# Side-chain chemistry of a minibinder against a UPF0235 protein

This site asks a binder to cover hydrophobic side chains that lie among charged groups and exposed backbone, where any polar atom stripped of water needs a new partner. The target is UPF0235 protein NCTC11370_00779 from Pseudomonadota, and the surface in question brings its strands together with both ends of the chain shown. The binder is a 66-residue minibinder with three helices. Every structure and binding effect described here is computed, and none is measured.

Target sequence: MWYQRDVKDVTLHLYVQPGAKKTEIIGIHEGELKIRLNTPPIEGRANKALLQYIAQLFKVPVRQVILKRGDKSRHKTLLVIDTGVDPDDLF

Starting binder sequence: SPPPDASVSEIIAYYQRQLYALGMGDKAEETFRWMRRAKKKFGKKKALELYIKESEKIIEERKRAQ

The predicted pose of the binder on its target:
Amino acid sequence: MWYQRDVKDVTLHLYVQPGAKKTEIIGIHEGELKIRLNTPPIEGRANKALLQYIAQLFKVPVRQVILKRGDKSRHKTLLVIDTGVDPDDLF
Amino acid sequence: SPPPDASVSEIIAYYQRQLYALGMGDKAEETFRWMRRAKKKFGKKKALELYIKESEKIIEERKRAQ
């Protein structure tokens, strides 16, 4: 499962590919949500863009999206604090 | 096939796993993208139904060609 919900908080397991032509979710593979980002593959820019995109999807301020693991990896673990969005509704 | 009570995430993961195993990762991405577009036109239930039908068709055709 690409996510776990704990009441109002959701933990996300993502595989992130920077350098795409547009930002989009492209599927679920090996327990991770696959996301392409329209950003240069420059460290820091991809992470910032990812947090902003996830905040938009889960309807929370960006400060409520925490990168817990994967600062320098395509495999990332994020925490989304206090969201009413059901992750299965993103599809 | 996924269980009758499988979530949307479980259904997608099931078919994408099979498509990737058949070397058809491009089709896995294409069918998923198409499903998301179909949701906007026909609603969640119909889009998922069409996604399942198309995914099964692609898998069957690939297995028959092998």
């Amino acid at each position: 499962m690409w996510y776990q919900r704990d009441v109002k908080d959701v933990t996300l397991h993502l595989y992130v590919q920077p350098g795409a032509k547009k930002t989009e979710i492209i599927g679920i593979h090996e327990g991770e949500l696959k996301i392409r980002l329209n950003t240069p593959p420059i460290e820091g820019r991809a992470n910032k863009a990812l947090l902003q995109y996830i905040a938009q999807l889960f309807k929370v301020p960006v400060r409520q999206v925490i990168l817990k693991r994967g600062d320098k990896s395509r495999h990332k673990t994020l925490l989304v604090i206090d969201t009413g969005v059901d992750p299965d509704d993103l599809f | 096939s996924p269980p009758p009570d499988a979530s949307v995430s479980e259904i997608i993961a099931y078919y994408q796993r099979q498509l990737y195993a058949l070397g058809m990762g491009d089709k896995a991405e294409e069918t998923f993208r198409w499903m998301r577009r179909a949701k906007k036109k026909f609603g969640k239930k119909k889009a998922l139904e069409l996604y399942i039908k198309e995914s099964e068709k692609i898998i069957e055709e690939r297995k028959r060609a092998q």

A script chooses the substitutions. Each mutant is built from the current lead, initially the starting binder, and compared with it.

## Helix 1 and the target surface beneath it

Once the p.Ser9Val mutant is considered, binding is expected to decrease sharply relative to the current lead. In helix 1, binder Ser9 hydrogen-bonds to target Trp2 and Asp88, and its backbone also bonds to Asp88. With valine, the binder cannot be placed reliably on the target. Trading a hydroxyl for a branched hydrocarbon plausibly disrupts this polar cluster, and serine stays.

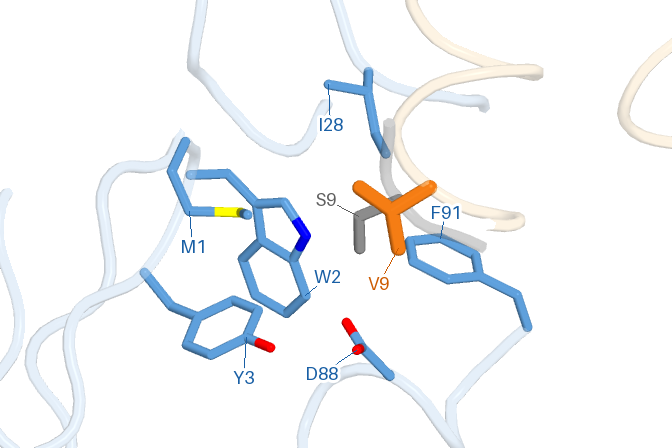
Close-up of p.Ser9Val, with the old side chain in gray, the new one in orange and target residues, including Trp2 and Asp88, in blue. In every panel, a dashed line is a polar contact in that particular model; a bond that most other predictions lack is treated as absent in the text.

As far as predicted binding goes, p.Ile12Val is neutral. Binder Ile12, a turn further along helix 1, rests against target Ile28 and Phe91. The shorter valine keeps only Ile28, while binder Arg36 picks up contact with Phe91, which may offset the loss. The substitution is not carried forward.

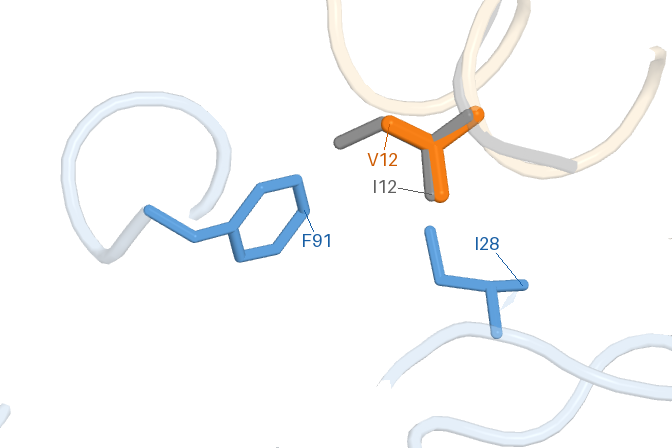
Close-up of p.Ile12Val with target Ile28 and Phe91.

The computed binding verdict for p.Tyr20His is steady. Binder Tyr20, in helix 1, lies against target His29 and hydrogen-bonds to target Lys34. Histidine preserves the His29 contact without the hydrogen bond, suggesting that the link to Lys34 contributes little. The current lead keeps tyrosine.

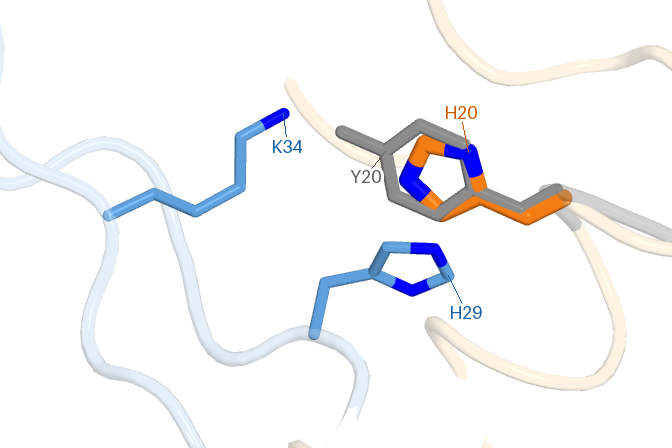
Close-up of p.Tyr20His with target His29 and Lys34.

The next mutant combines p.Ile12Tyr, p.Tyr20Asp and p.Arg36Met, and it is modelled as a looser binder than the current lead. Binder Tyr12 touches target Phe91 but loses Ile28. Binder Asp20 hydrogen-bonds to target His29, replacing the ring contact and the Lys34 bond. In helix 2, binder Met36 meets target Phe91, whereas the arginine lay against Ile25 and bonded to the Leu90 backbone.

Elsewhere, binder Ser9 loses its backbone bond to target Asp88, and binder Lys39 exchanges the backbone of target Asp89 for that of Leu90. Reduced hydrophobic coverage may contribute to the decline, but no single substitution can be blamed. The set is dropped.

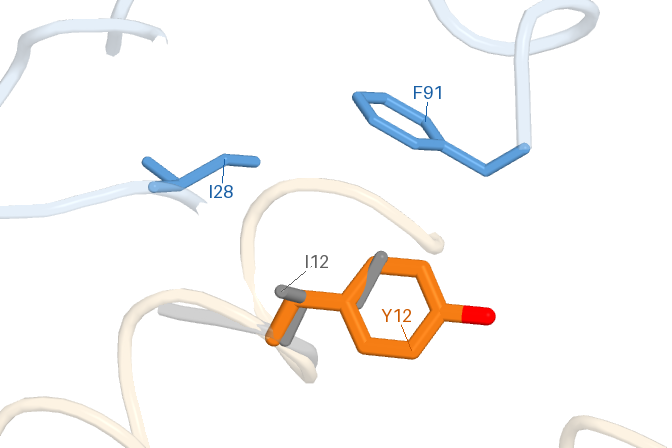
Close-up of p.Ile12Tyr with target Ile28 and Phe91.

## Helix 3, the loops and the target's chain ends

With p.Lys63Arg, the modelled association with the target seems to hold. Neither side chain makes a lasting target contact from this helix 3 position, and the positive charge is conserved. Lysine stays.

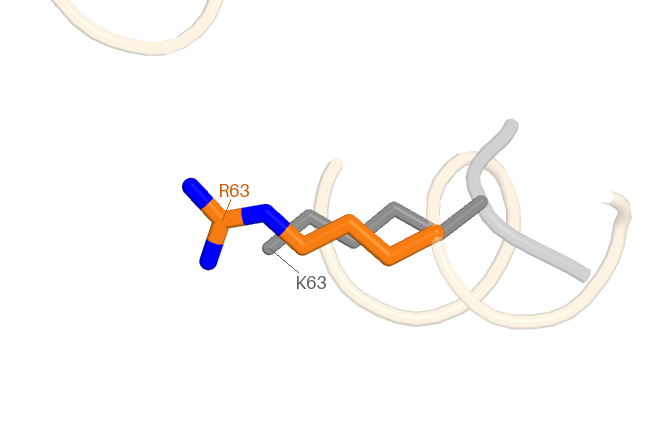
Close-up of p.Lys63Arg, with no target residue near enough to draw.

For p.Ser9Glu, p.Arg37Leu and p.Lys39Val together, the call on predicted binding is strongly unfavorable. No dependable bound arrangement emerges, so only the old contacts can guide interpretation. Leucine removes a possible repulsion between binder Arg37, in helix 2, and target Lys22. However, glutamate replaces binder Ser9 with a longer, acidic side chain beside target Asp88, and valine cannot reproduce the bonds from binder Lys39 to the target's Asp89 and Phe91 backbone. Either could be costly, and none of these changes is kept.

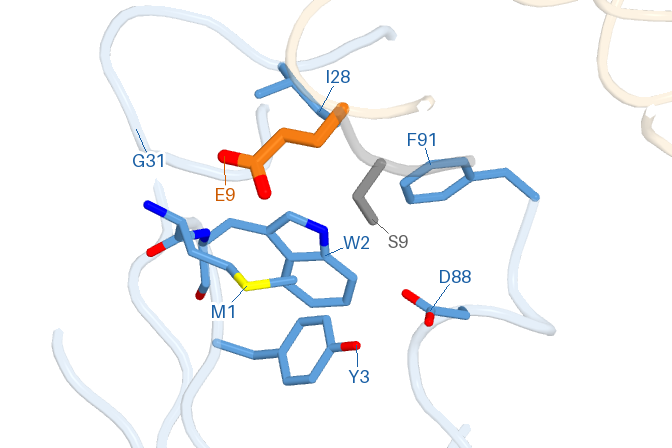
Close-up of p.Ser9Glu with target residues including Trp2, Tyr3 and Asp88.

Once p.Ser7Thr, p.Val8Pro and p.Lys44Ala are introduced together, binding is expected to increase relative to the current lead. Binder position 7, in the loop before helix 1, only grazes target Met1 and Asp88 as either serine or threonine. Binder Pro8 settles against target Asp88, whereas valine touched Phe91. In helix 3, binder Ala44 gives up the lysine's salt bridge with target Asp89 and just brushes Phe91. Binder Glu29 also loses contact with target Ile26.

These contacts do not readily explain the gain. Proline often suits the beginning of a helix and might steady the neighboring Ser9, but its effect is not isolated here. This mutant becomes the current lead, with all three substitutions carried forward.

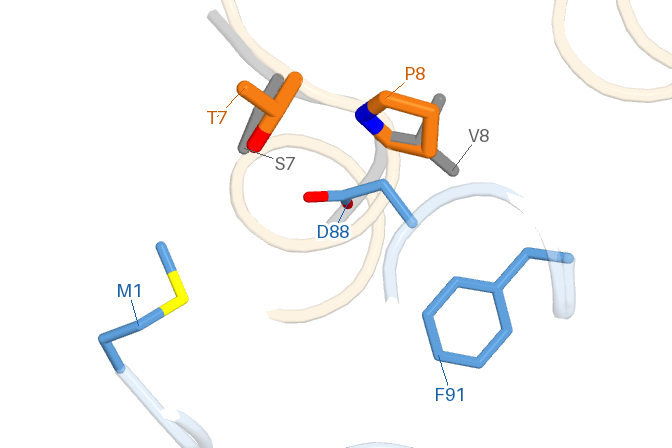
Close-up of p.Val8Pro and p.Ser7Thr with target Met1, Asp88 and Phe91.

As far as computed binding goes, the combination of p.Asp5Asn, p.Met24Leu and p.Trp34Tyr is neutral. Binder positions 5 and 24 lie in loops and position 34 in helix 2, and none engages the target consistently before or after. Contact between binder Ala13 and target Ile28 disappears without evident cost. The current lead is unchanged.

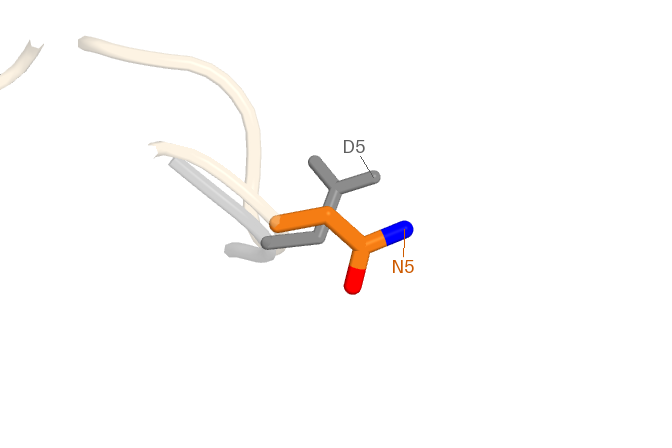
Close-up of p.Asp5Asn, with no target residue within drawing range.

## Helices 1 and 2 across the strands and C-terminus

The predicted binding verdict for p.Gln16Phe, p.Tyr20Asn and p.Glu29Trp together is much worse. In the current lead, binder Gln16 in helix 1 lies over target Gly27 and hydrogen-bonds to the Ile28 backbone, while binder Glu29 in helix 2 forms salt bridges with target Lys34 and Arg36. The mutant has no trustworthy docked position. Bulky aromatics probably fit poorly where an amide and a carboxylate had partners, and asparagine removes the ring beside target His29. These effects cannot be separated, and the set is discarded.

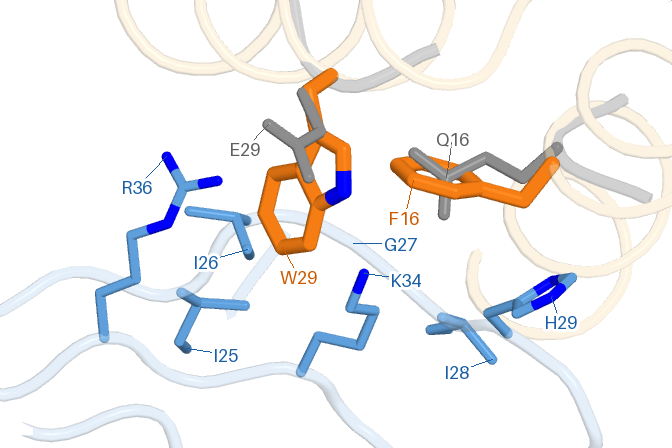
Close-up of p.Glu29Trp and p.Gln16Phe, laid onto the earlier design's pose, with target residues including Gly27, Ile28, Lys34 and Arg36.

Here p.Arg36Met is evaluated alone, and the result is a predicted tighter binder than the current lead. In this background, binder Arg36 in helix 2 makes only glancing contact with target Ile25 and Leu90. Methionine nestles against target Phe91, and binder Lys39 gains a hydrogen bond to the target's Leu90 backbone. A flexible, nonpolar side chain probably suits the aromatic ring better than a poorly engaged charge does.

This mutant becomes the current lead. The earlier decline involving p.Arg36Met therefore seems to reflect the accompanying changes at binder positions 12 and 20, although the background also differed.

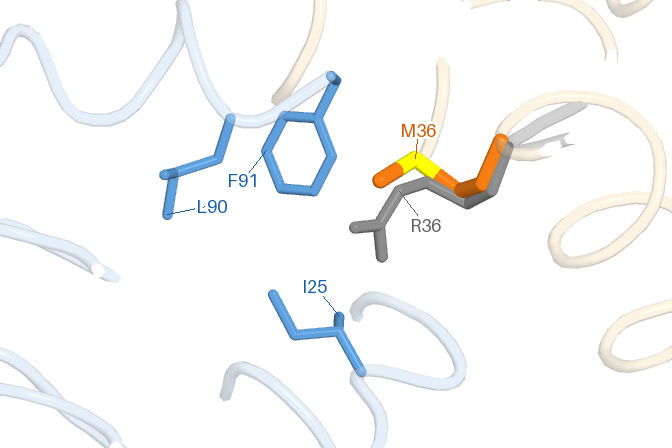
Close-up of p.Arg36Met with target Ile25, Leu90 and Phe91.

With p.Ser9Lys, the modelled association seems to deteriorate severely. The serine's bonds to target Trp2 and Asp88 give way to a complex too uncertain to interpret. Lysine could in principle pair with Asp88, so complementary charge appears insufficient here. Its length may prevent the close approach that serine allows, and it is rejected.

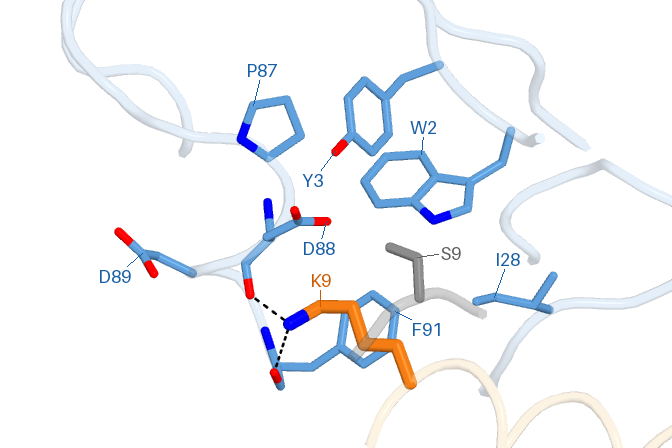
Close-up of p.Ser9Lys with target residues including Trp2, Asp88 and Asp89.

For p.Arg17Gly, the call on computed binding is neutral. This helix 1 position has no persistent target partner with either residue. Neighboring binder Gln16 gains a hydrogen bond to the backbone of target Ile26, but no benefit follows, perhaps because glycine tends to destabilize helices. Arginine is retained.

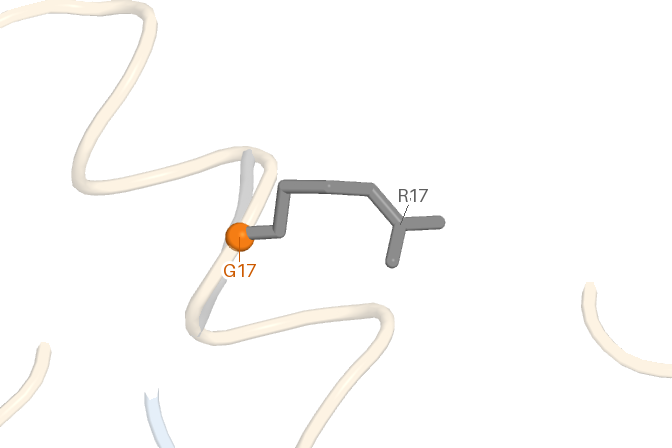
Close-up of p.Arg17Gly, with no target residue close enough to show.

Once p.Ala38Gln is considered, binding is expected to stay level with the current lead. Neither alanine nor the longer glutamine holds a target contact from this helix 2 position, so the added amide apparently has nothing to engage. Alanine stays.

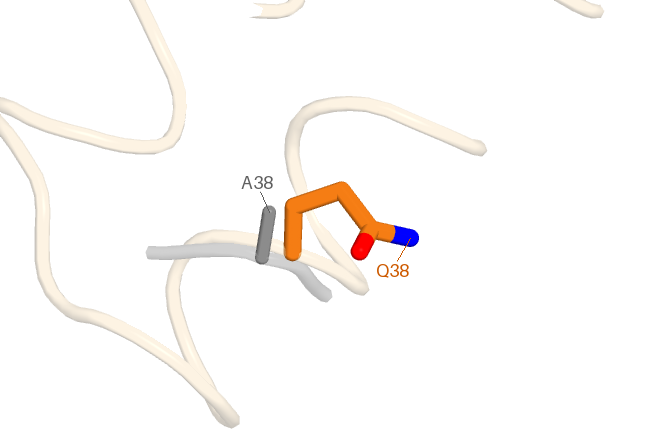
Close-up of p.Ala38Gln, with the target too distant to be drawn.

As far as predicted binding goes, p.Ser9Ile is highly detrimental. Isoleucine has no hydroxyl to offer target Trp2 or Asp88, and the binder again finds no well-defined placement. Valine, lysine and isoleucine are all larger than serine and all lack its hydroxyl, so crowding, lost hydrogen bonds or both could explain their shared outcome. The current lead keeps Ser9.

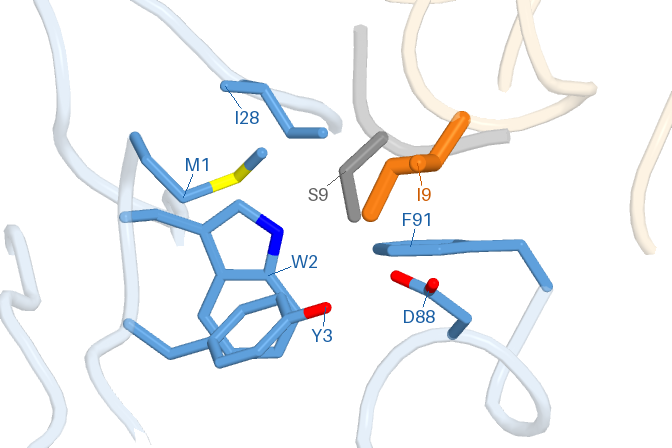
Close-up of p.Ser9Ile with target residues including Trp2, Ile28 and Asp88.

The computed binding verdict for p.Lys39Met is worse. From helix 2, binder Lys39 lies along target Phe91 and hydrogen-bonds to the backbone of Asp89, Leu90 and Phe91. Methionine retains the Phe91 contact but none of those bonds, and binder Met36 loses its own contact with that ring. The lysine's ammonium group thus appears important, as suits the backbone oxygens gathered at the end of a chain. The substitution is dropped.

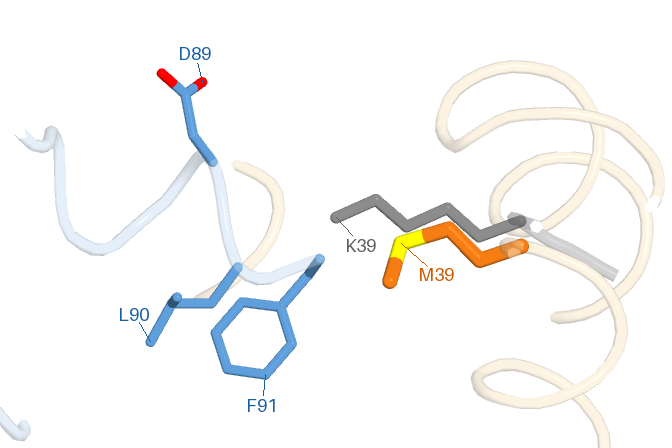
Close-up of p.Lys39Met with target Asp89, Leu90 and Phe91.

## The binder's N-terminal segment and helix 2

When p.Pro3Ser is evaluated, the resulting binder is predicted to be about as tight as the current lead. Position 3 sits in the binder's opening loop, where neither residue maintains contact with the target. Proline remains.

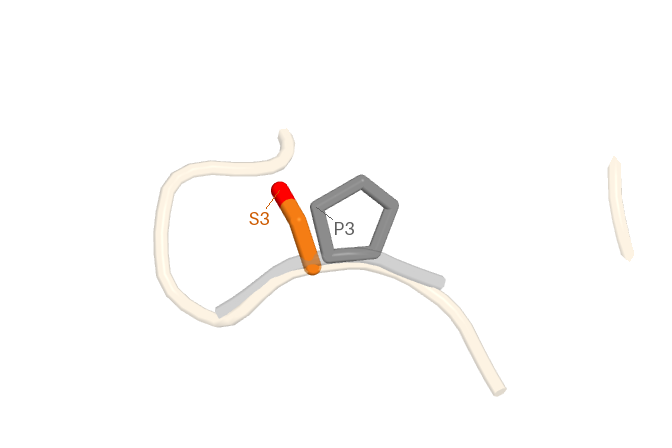
Close-up of p.Pro3Ser, with no target residue near enough to appear.

With p.Met24Leu, p.Phe42Tyr and p.Glu61Ala, the computed association seems to hold. These binder positions lie in a loop, helix 2 and helix 3, respectively. None has a stable target contact before or after, which fits the lack of effect. The set is not adopted.

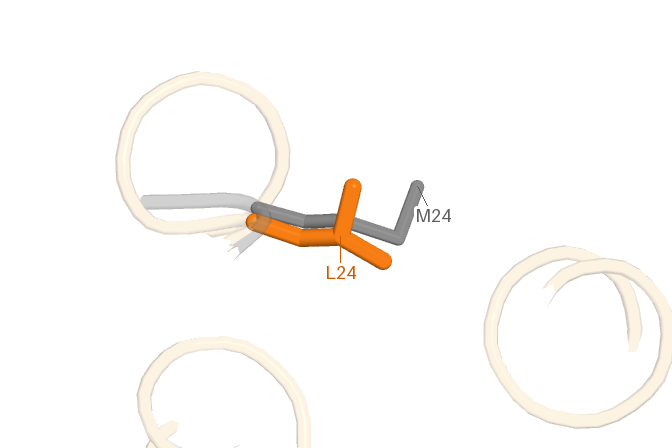
Close-up of p.Met24Leu, with no target residue close enough to draw.

For p.Arg33Met, the call on predicted binding is neutral. Binder Arg33, in helix 2, forms a salt bridge with target Glu24 but also sits near the positive charge of target Arg36. Methionine removes both the attraction and the repulsion and leans on target Ile26. These changes may roughly cancel, and arginine stays.

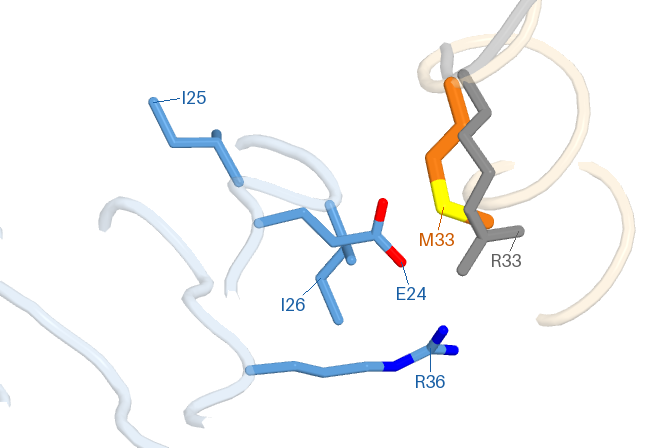
Close-up of p.Arg33Met with target Glu24, Ile25, Ile26 and Arg36.

Once p.Pro8Ala is considered, binding is expected to remain level with the current lead. At the start of helix 1, binder Pro8 now touches both target Asp88 and Phe91, while alanine keeps only Phe91. The proline ring therefore seems dispensable in this background, which cautions against crediting it for the earlier joint gain. The current lead stands.

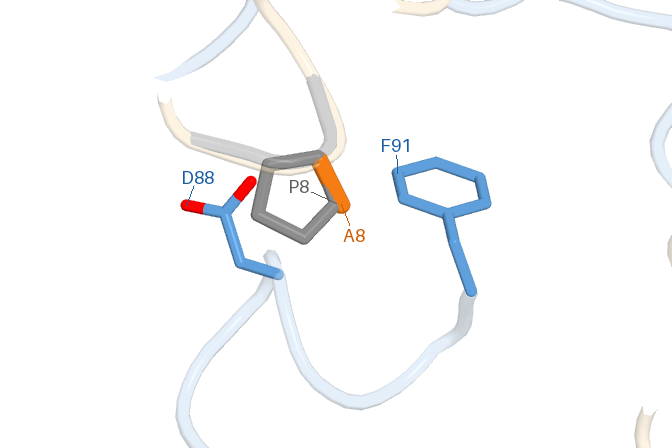
Close-up of p.Pro8Ala with target Asp88 and Phe91.

## The whole interface

The best design overall carries p.Ser7Thr, p.Val8Pro, p.Arg36Met and p.Lys44Ala. It is predicted to bind far better than the starting binder, and its interface is modelled with confidence.

Final binder sequence: SPPPDATPSEIIAYYQRQLYALGMGDKAEETFRWMMRAKKKFGAKKALELYIKESEKIIEERKRAQ

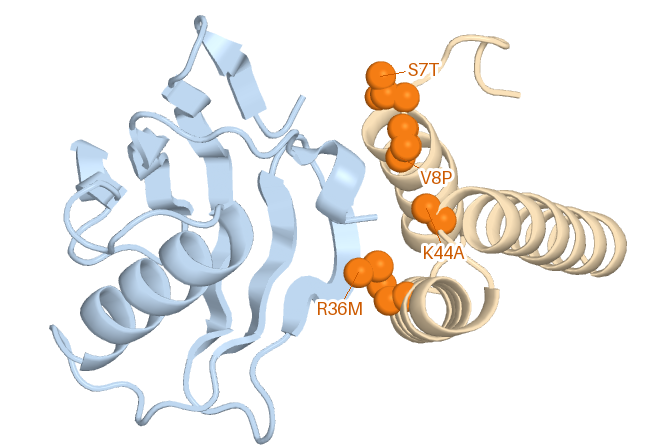
The whole final complex, with the target in pale blue, the binder in pale orange and the side chains that differ from the start as orange spheres.

The predictions favor polar anchors flanking a hydrophobic center. The clearest preference is for serine at binder position 9, bonding to target Trp2 and Asp88. Lysine is favored at binder position 39, where it reaches the target's terminal backbone, and methionine is preferred to arginine at position 36, against target Phe91. Binder Ile12 covers target Ile28 and Phe91, with valine tolerated. Binder Phe32 spans target Ile25, Ile26, Gly27 and Phe91, although no mutant tests it.

Along the strands, the predictions support keeping binder Gln16 for the target backbone, Glu29 for target Lys34 and Arg36, and a ring at position 20 for target His29, though this evidence comes largely from combined substitutions. They argue against larger side chains at binder position 9, a purely nonpolar one at 39 and, less certainly, bulky aromatics at 16 and 29 together. The substitutions tried away from the interface offer no predicted gain.